Changing a minibinder against a DUF1801 protein

The target, a DUF1801 domain-containing protein from Bacteroidota: MTEQYSIKVDEYIEKSPDFAKPILTYLREMIHEVCPDAEETIKWKFPTFMYKGKILCSITSFSSIAALDSGFIRK

The starting binder, 71 residues long: SEEKLAEKIVERYLKFLKKNPEIAKKNLVITKSGLIFAGKIALKIPKKYLKSALKVIKKFRPDFKIEMIDN

Co-folded model of the target and the binder:
Amino acid sequence: MTEQYSIKVDEYIEKSPDFAKPILTYLREMIHEVCPDAEETIKWKFPTFMYKGKILCSITSFSSIAALDSGFIRK
Amino acid sequence: SEEKLAEKIVERYLKFLKKNPEIAKKNLVITKSGLIFAGKIALKIPKKYLKSALKVIKKFRPDFKIEMIDN
Repeated sequence: MTEQYSIKVDEYIEKSPDFAKPILTYLREMIHEVCPDAEETIKWKFPTFMYKGKILCSITSFSSIAALDSGFIRK
Repeated sequence: SEEKLAEKIVERYLKFLKKNPEIAKKNLVITKSGLIFAGKIALKIPKKYLKSALKVIKKFRPDFKIEMIDN
């Protein structure tokens, strides 16, 4: 489901580590400042911003070094 | 265009990192798939915009060392 602001992104940020909450919140608002028509969704378990039906960007935080090692370097 | 919007988002991300050096002091890691991370925070863009994003990074933060990972 795509909306300008999605409760699923709210939930993602709430579940994020405390250090990441203000950062993800800032990045979310910055993206809406750049693209007011952007709509939020979750793709691959990450907040994803859509414009004209296309992916503009996604944001995420890592909770541990194991998450970094397991997913992002090898893909 | 979507590409120019992505470029501006990357620019704003770089400005944010400059104001918050504890997040990213001097290195960005960029993957072939379009992931741009600094410490534990990442911005992901479609890989088709990666070349444009690299130009923005080199233009606005030439002080950053970019480590490209071929994944």

The site is largely hydrophobic. The binder's first helix lies across target I23, Y26, L27, M30, I31 and V34, while its third strand and the preceding loop form backbone hydrogen bonds with target S58, T60 and F62. Its second strand reaches target F72 and I73. Every structure here is computed, as is every gain, loss or tie; nothing is measured. Each round starts from the best design so far, the parent sequence, and is judged against it. Changes are always in the binder.

We begin with F37M/G39M/K44Y, which is predicted to impair binding. Binder position 37 trades target I73 for F62 and L68, which the new M39 only grazes. Binder Y44 keeps the backbone bond to target S58 and adds contact with target W44. Losing an aromatic ring or a flexible loop glycine may outweigh that, but we cannot separate the changes.

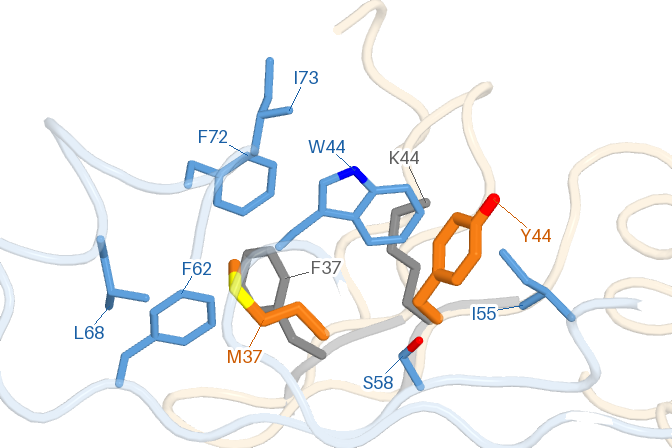
F37M and K44Y near target W44, S58, F62, L68 and I73, with old side chains gray, new ones orange and target residues blue. Only one of the repeated predictions is pictured each time, with dashes for its possible hydrogen bonds; the text follows the consensus of the predictions, so the two can differ.

In round two, with I9F/R12L/I69W, the modelled interface deteriorates. Binder I9 sits among target M30, I31, V34, L56 and C57, and phenylalanine there loses M30. Binder L12 gives up the salt bridge to target E33, while W69 still meets target I73. Other contacts along the helix disappear too, suggesting that the ring is too bulky for its place.

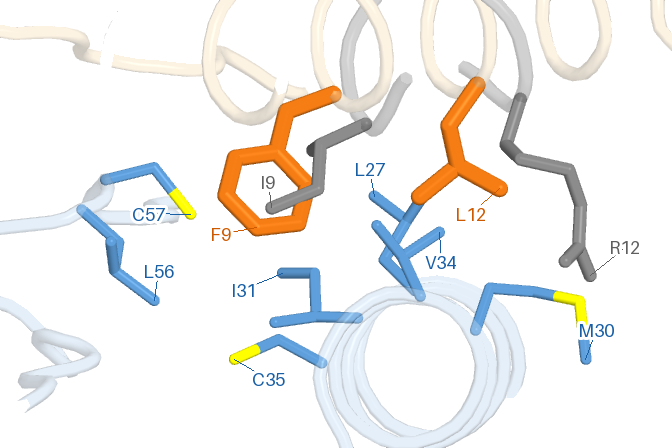
I9F and R12L beside target M30, I31, V34, L56 and C57.

Round three, R12V/A42L/N71Y, leaves predicted binding about the same. The bridge to target E33 goes again, but binder L42 now rests against target T60, S61 and F62, and binder E2 pairs with target K54. Binder Y71 stays with target I73. Gains and losses may cancel, and the parent sequence stands.

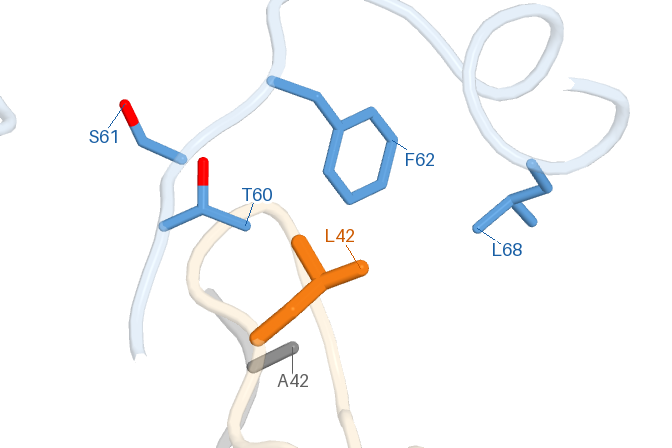
A42L with target T60, S61, F62 and L68.

Round four is E2N, and the modelled interface improves. At the start of the binder's first helix, glutamate leans on target Y51 and K54, whereas the shorter, neutral asparagine only brushes them. Elsewhere, binder K44 settles against target S58. These contacts do not readily explain the gain. E2N enters the parent sequence.

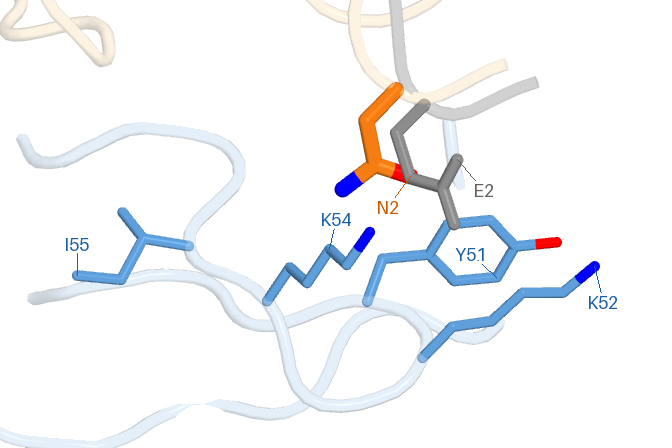
E2N beside target Y51, K52, K54 and I55.

K40R, in round five, has little effect on predicted binding. In the parent sequence, this loop lysine touches target F19 and S63 and hydrogen-bonds to the backbone of target F62 and S63. Arginine keeps all that and extends to target S64 and I65, with no evident benefit. It is not carried forward.

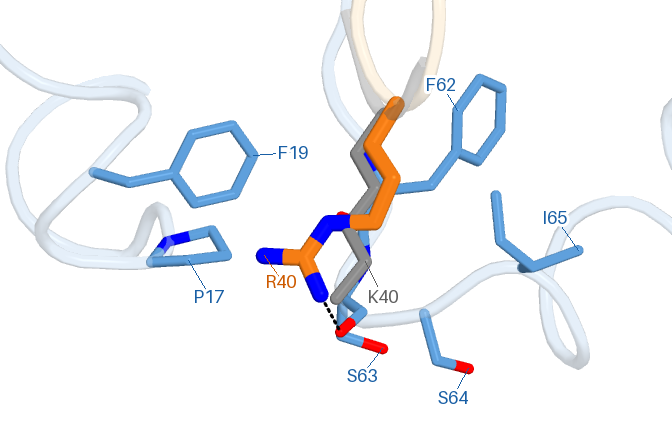
K40R among target F19, F62, S63, S64 and I65.

In round six, F16L, the modelled interface holds steady. This helix position shifts from target I23 and Y26 to Y26 and L27, and binder R12 gains a hydrogen bond to target Y26. A hydrophobic side chain seems sufficient here even without a ring. The parent sequence keeps phenylalanine.

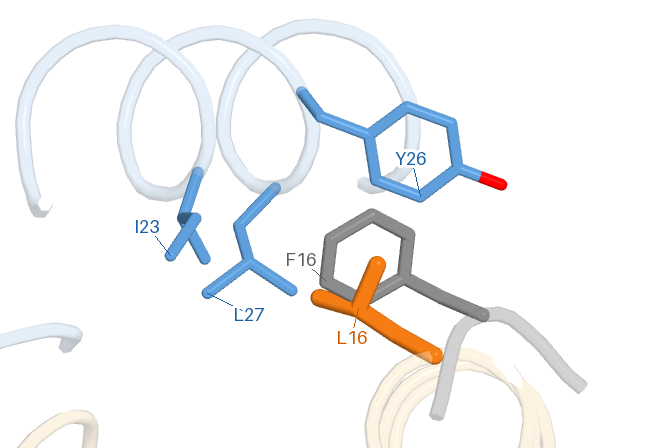
F16L against target I23, Y26 and L27.

Round seven combines R12F/I23Y/N71M and is predicted to impair binding. Binder F12 gains target V34 but forfeits the bridge to E33, and binder I9 loses target M30. Binder Y23 still meets the target's own I23, while position 71 moves from target F72 to I65 and I73. Round three also loses the bridge, without a net penalty, so that alone is an uncertain explanation.

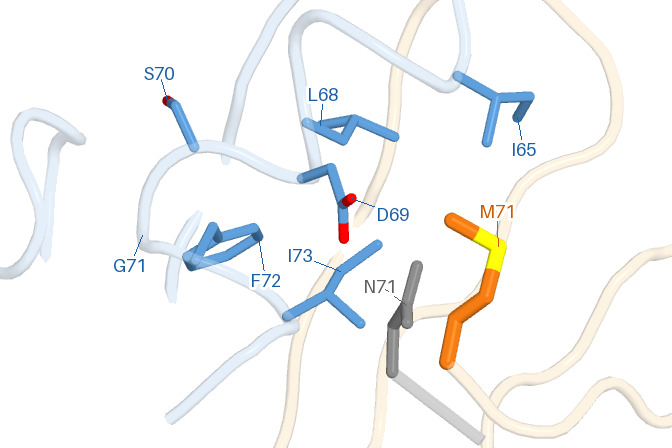
N71M near target I65, L68, F72 and I73.

With I41P in round eight, the modelled interface deteriorates. Isoleucine on the binder's third strand fits among target F19, A20, I23 and S61. Proline exchanges target F19 for L24, the binder shifts, and the backbone bond from binder K40 to target F62 breaks. Proline's constrained backbone probably distorts the strand pairing.

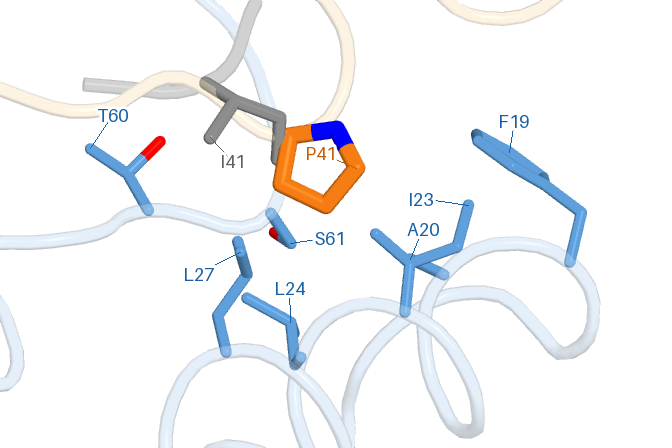
I41P among target F19, A20, I23, L24 and S61.

Round nine, D70N, makes no appreciable difference to predicted binding. Neither side chain at this loop position keeps in contact with the target, so its charge appears unimportant. The parent sequence is unchanged.

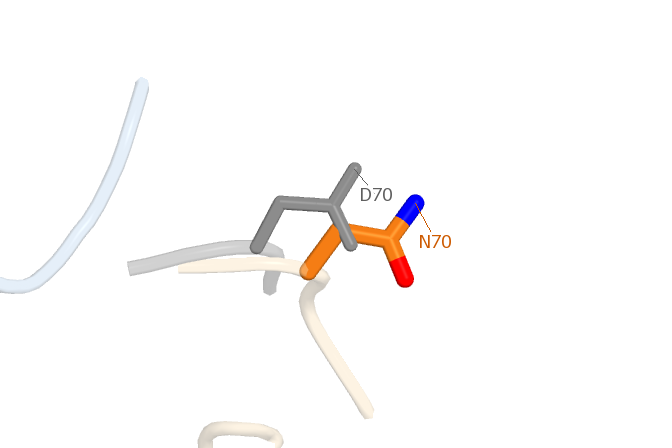
D70N, with no target residue near enough to draw.

Round ten, P46V, is predicted to impair binding severely. The proline follows the binder's third strand and rests on target I55. With valine, the binder cannot be placed reliably, so we have no new contacts to interpret. Proline may hold this loop in a shape that docking requires.

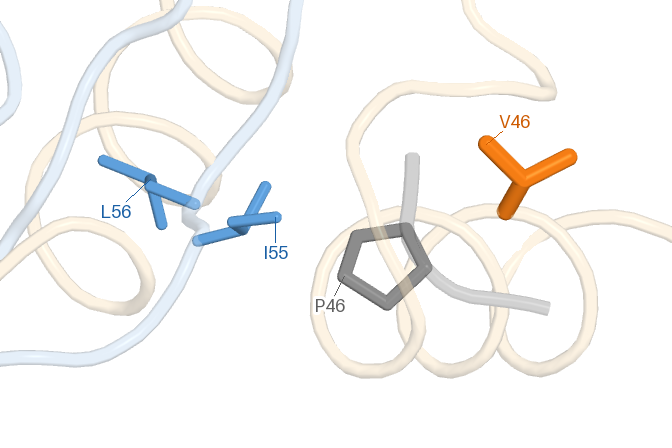
P46V near target I55 and L56, with the variant laid onto the earlier design's pose.

In round eleven we have I45R, and the modelled interface deteriorates sharply. This third-strand isoleucine only skims target L56 and C57, and arginine finds no lasting partner. Yet the binder moves, losing contacts with target C57, L68 and F19. The isoleucine plausibly supports the binder's own core, where a charge would be costly.

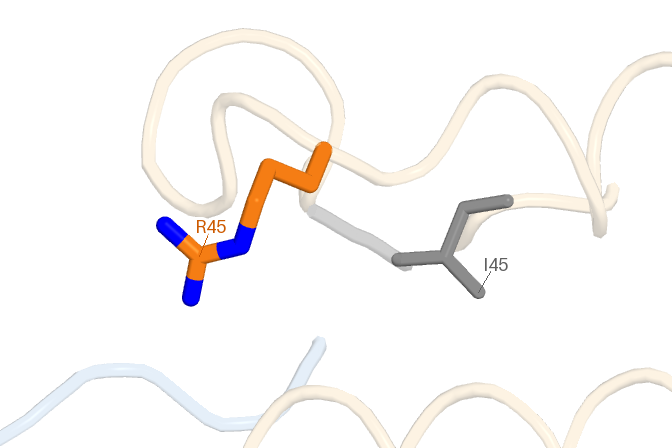
I45R, with the old binder laid onto the new pose and no target residue close enough to draw.

A42F, in round twelve, is predicted to impair binding. Alanine contributes a backbone bond to target T60. Phenylalanine keeps it and presses against target T60, F62 and L68, but binder F37 loses target F62, binder I41 loses target F19, and binder Y13 loses target L27. The ring seems to make room for itself at the expense of existing contacts.

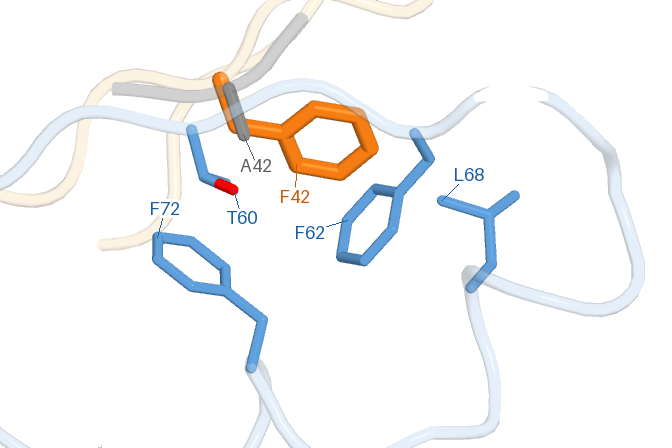
A42F against target T60, F62, L68 and F72.

Round thirteen brings A6Q/I41V/K44Y, and the modelled interface deteriorates. On the helix, binder Q6 gains a hydrogen bond to the backbone of target L56, while binder Y44 preserves lysine's contacts with target S58. Binder V41, however, retains only target I23, losing F19, A20 and S61. The shorter side chain is a likely contributor, though it is not tested alone.

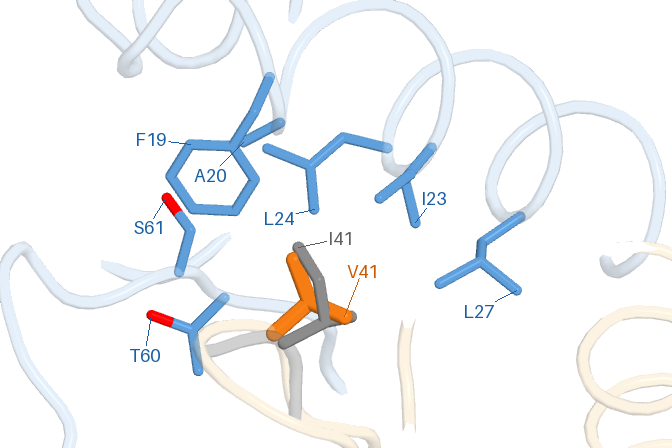
I41V among target F19, A20, I23 and S61.

For round fourteen, G39F/K40H/A42Q, the prediction is greatly impaired binding. Binder F39 reaches target I65 and binder Q42 adds a hydrogen bond to target T60. Meanwhile, binder H40 lets go of target S63, and binder F37 loses target F62. Replacing glycine may strain the loop, but any of the changes could be responsible.

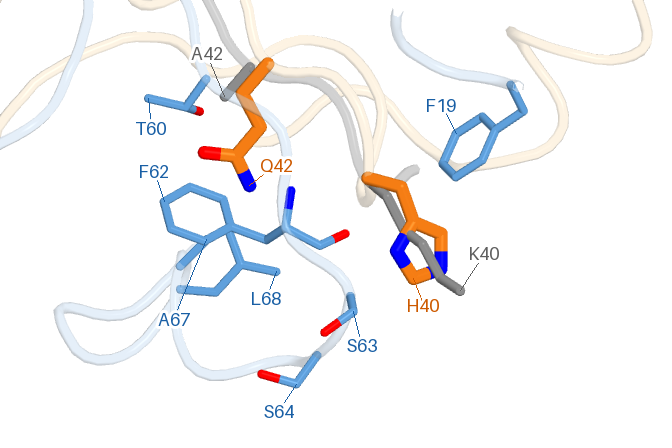
K40H and A42Q near target F19, T60, F62 and S63.

Round fifteen, L35Y/A42Y/K44R, is predicted to impair binding. On the second strand, binder position 35 leaves target F72 and scarcely reaches target F46. Binder Y42 lies against target T60, and binder R44 keeps only the backbone bond to target S58. The strand pairing survives, so poorer side-chain fit is the likelier cause.

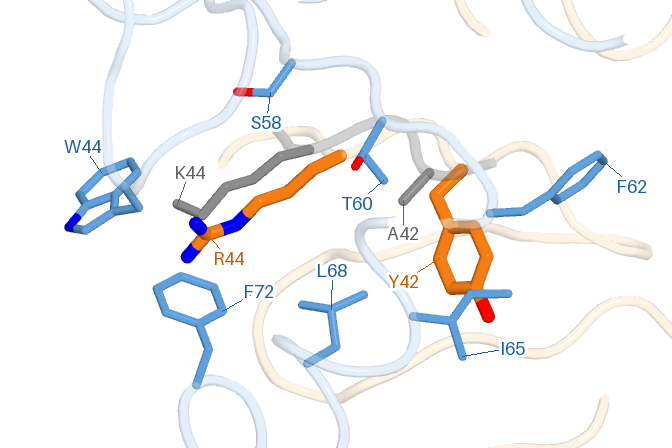
A42Y and K44R with target W44, S58, T60, F62 and F72.

With N2H in round sixteen, the modelled interface fares about the same. Histidine engages target Y51, K54 and L56 more closely than asparagine and bonds to the backbone of target I55, but binder P46 loses its contact with that residue. Extra contact at position 2 seems to buy little, and asparagine stays.

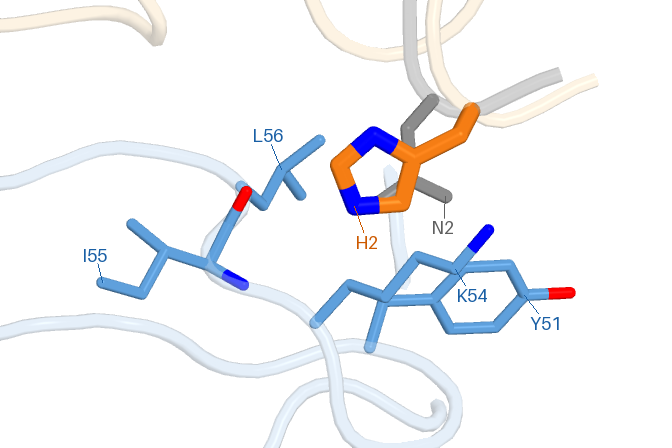
N2H beside target Y51, K54, I55 and L56.

Round seventeen, S33K/L35W/K40R, is predicted to improve binding. Where binder L35 meets only target F72, tryptophan spans target F46, T60 and F72. Binder R40 again reaches target S64 and I65, and loop position 33 has no stable target contact before or after. Since K40R alone is neutral, the broad tryptophan ring between aromatic neighbours is an attractive explanation, although no variant isolates it. All three changes are kept.

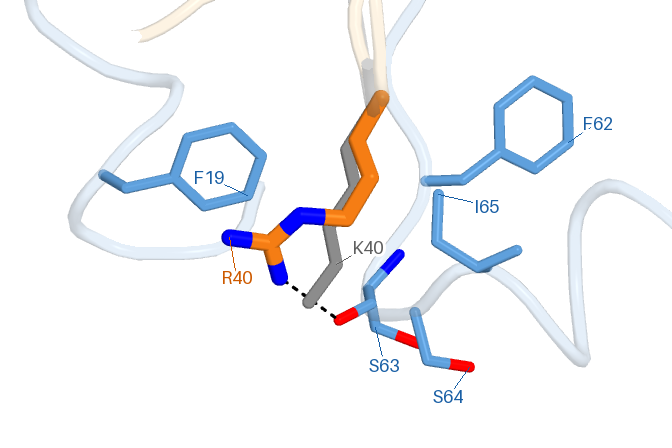
K40R with target F19, F62, S63, S64 and I65.

The best design overall carries E2N/S33K/L35W/K40R, has a confidently modelled interface, and is predicted to bind better than the start: SNEKLAEKIVERYLKFLKKNPEIAKKNLVITKKGWIFAGRIALKIPKKYLKSALKVIKKFRPDFKIEMIDN

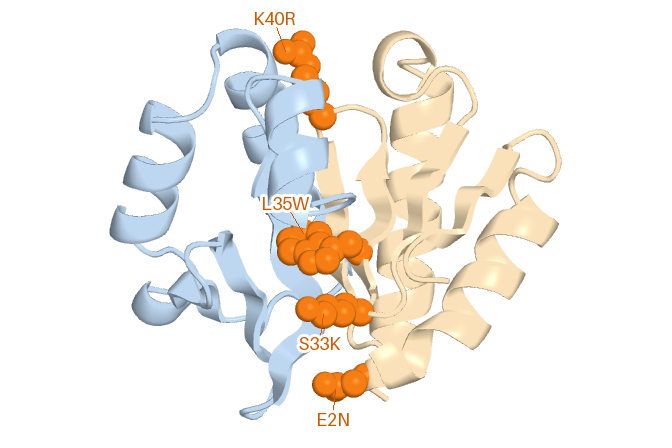
The whole final complex, with the target pale blue, the binder pale orange and side chains that differ from the start as orange spheres.

So what does this target want? The predictions favor a hydrophobic helix face beside a paired strand. On the helix, binder I9 fits among target M30, I31, V34, L56 and C57, supported by binder L5, Y13 and either phenylalanine or leucine at 16. Binder R12 supplies a salt bridge to target E33, though its separate worth is untested. Binder positions 40, 42 and 44 bond through their backbones to target F62, T60 and S58, with lysine or arginine at 40 and isoleucine at 41 reaching target F19, A20 and I23. In the best model, binder W35 and F37 cover the aromatic patch of target F46, F62 and F72, and position 2 is neutral and polar.

The predictions also favor keeping binder I45 and P46, despite their modest contacts, and, less certainly, G39. They argue against proline at 41, an aromatic ring at 42, arginine at 45 and valine at 46. A larger side chain that adds contacts deserves caution whenever it displaces those its neighbours already make.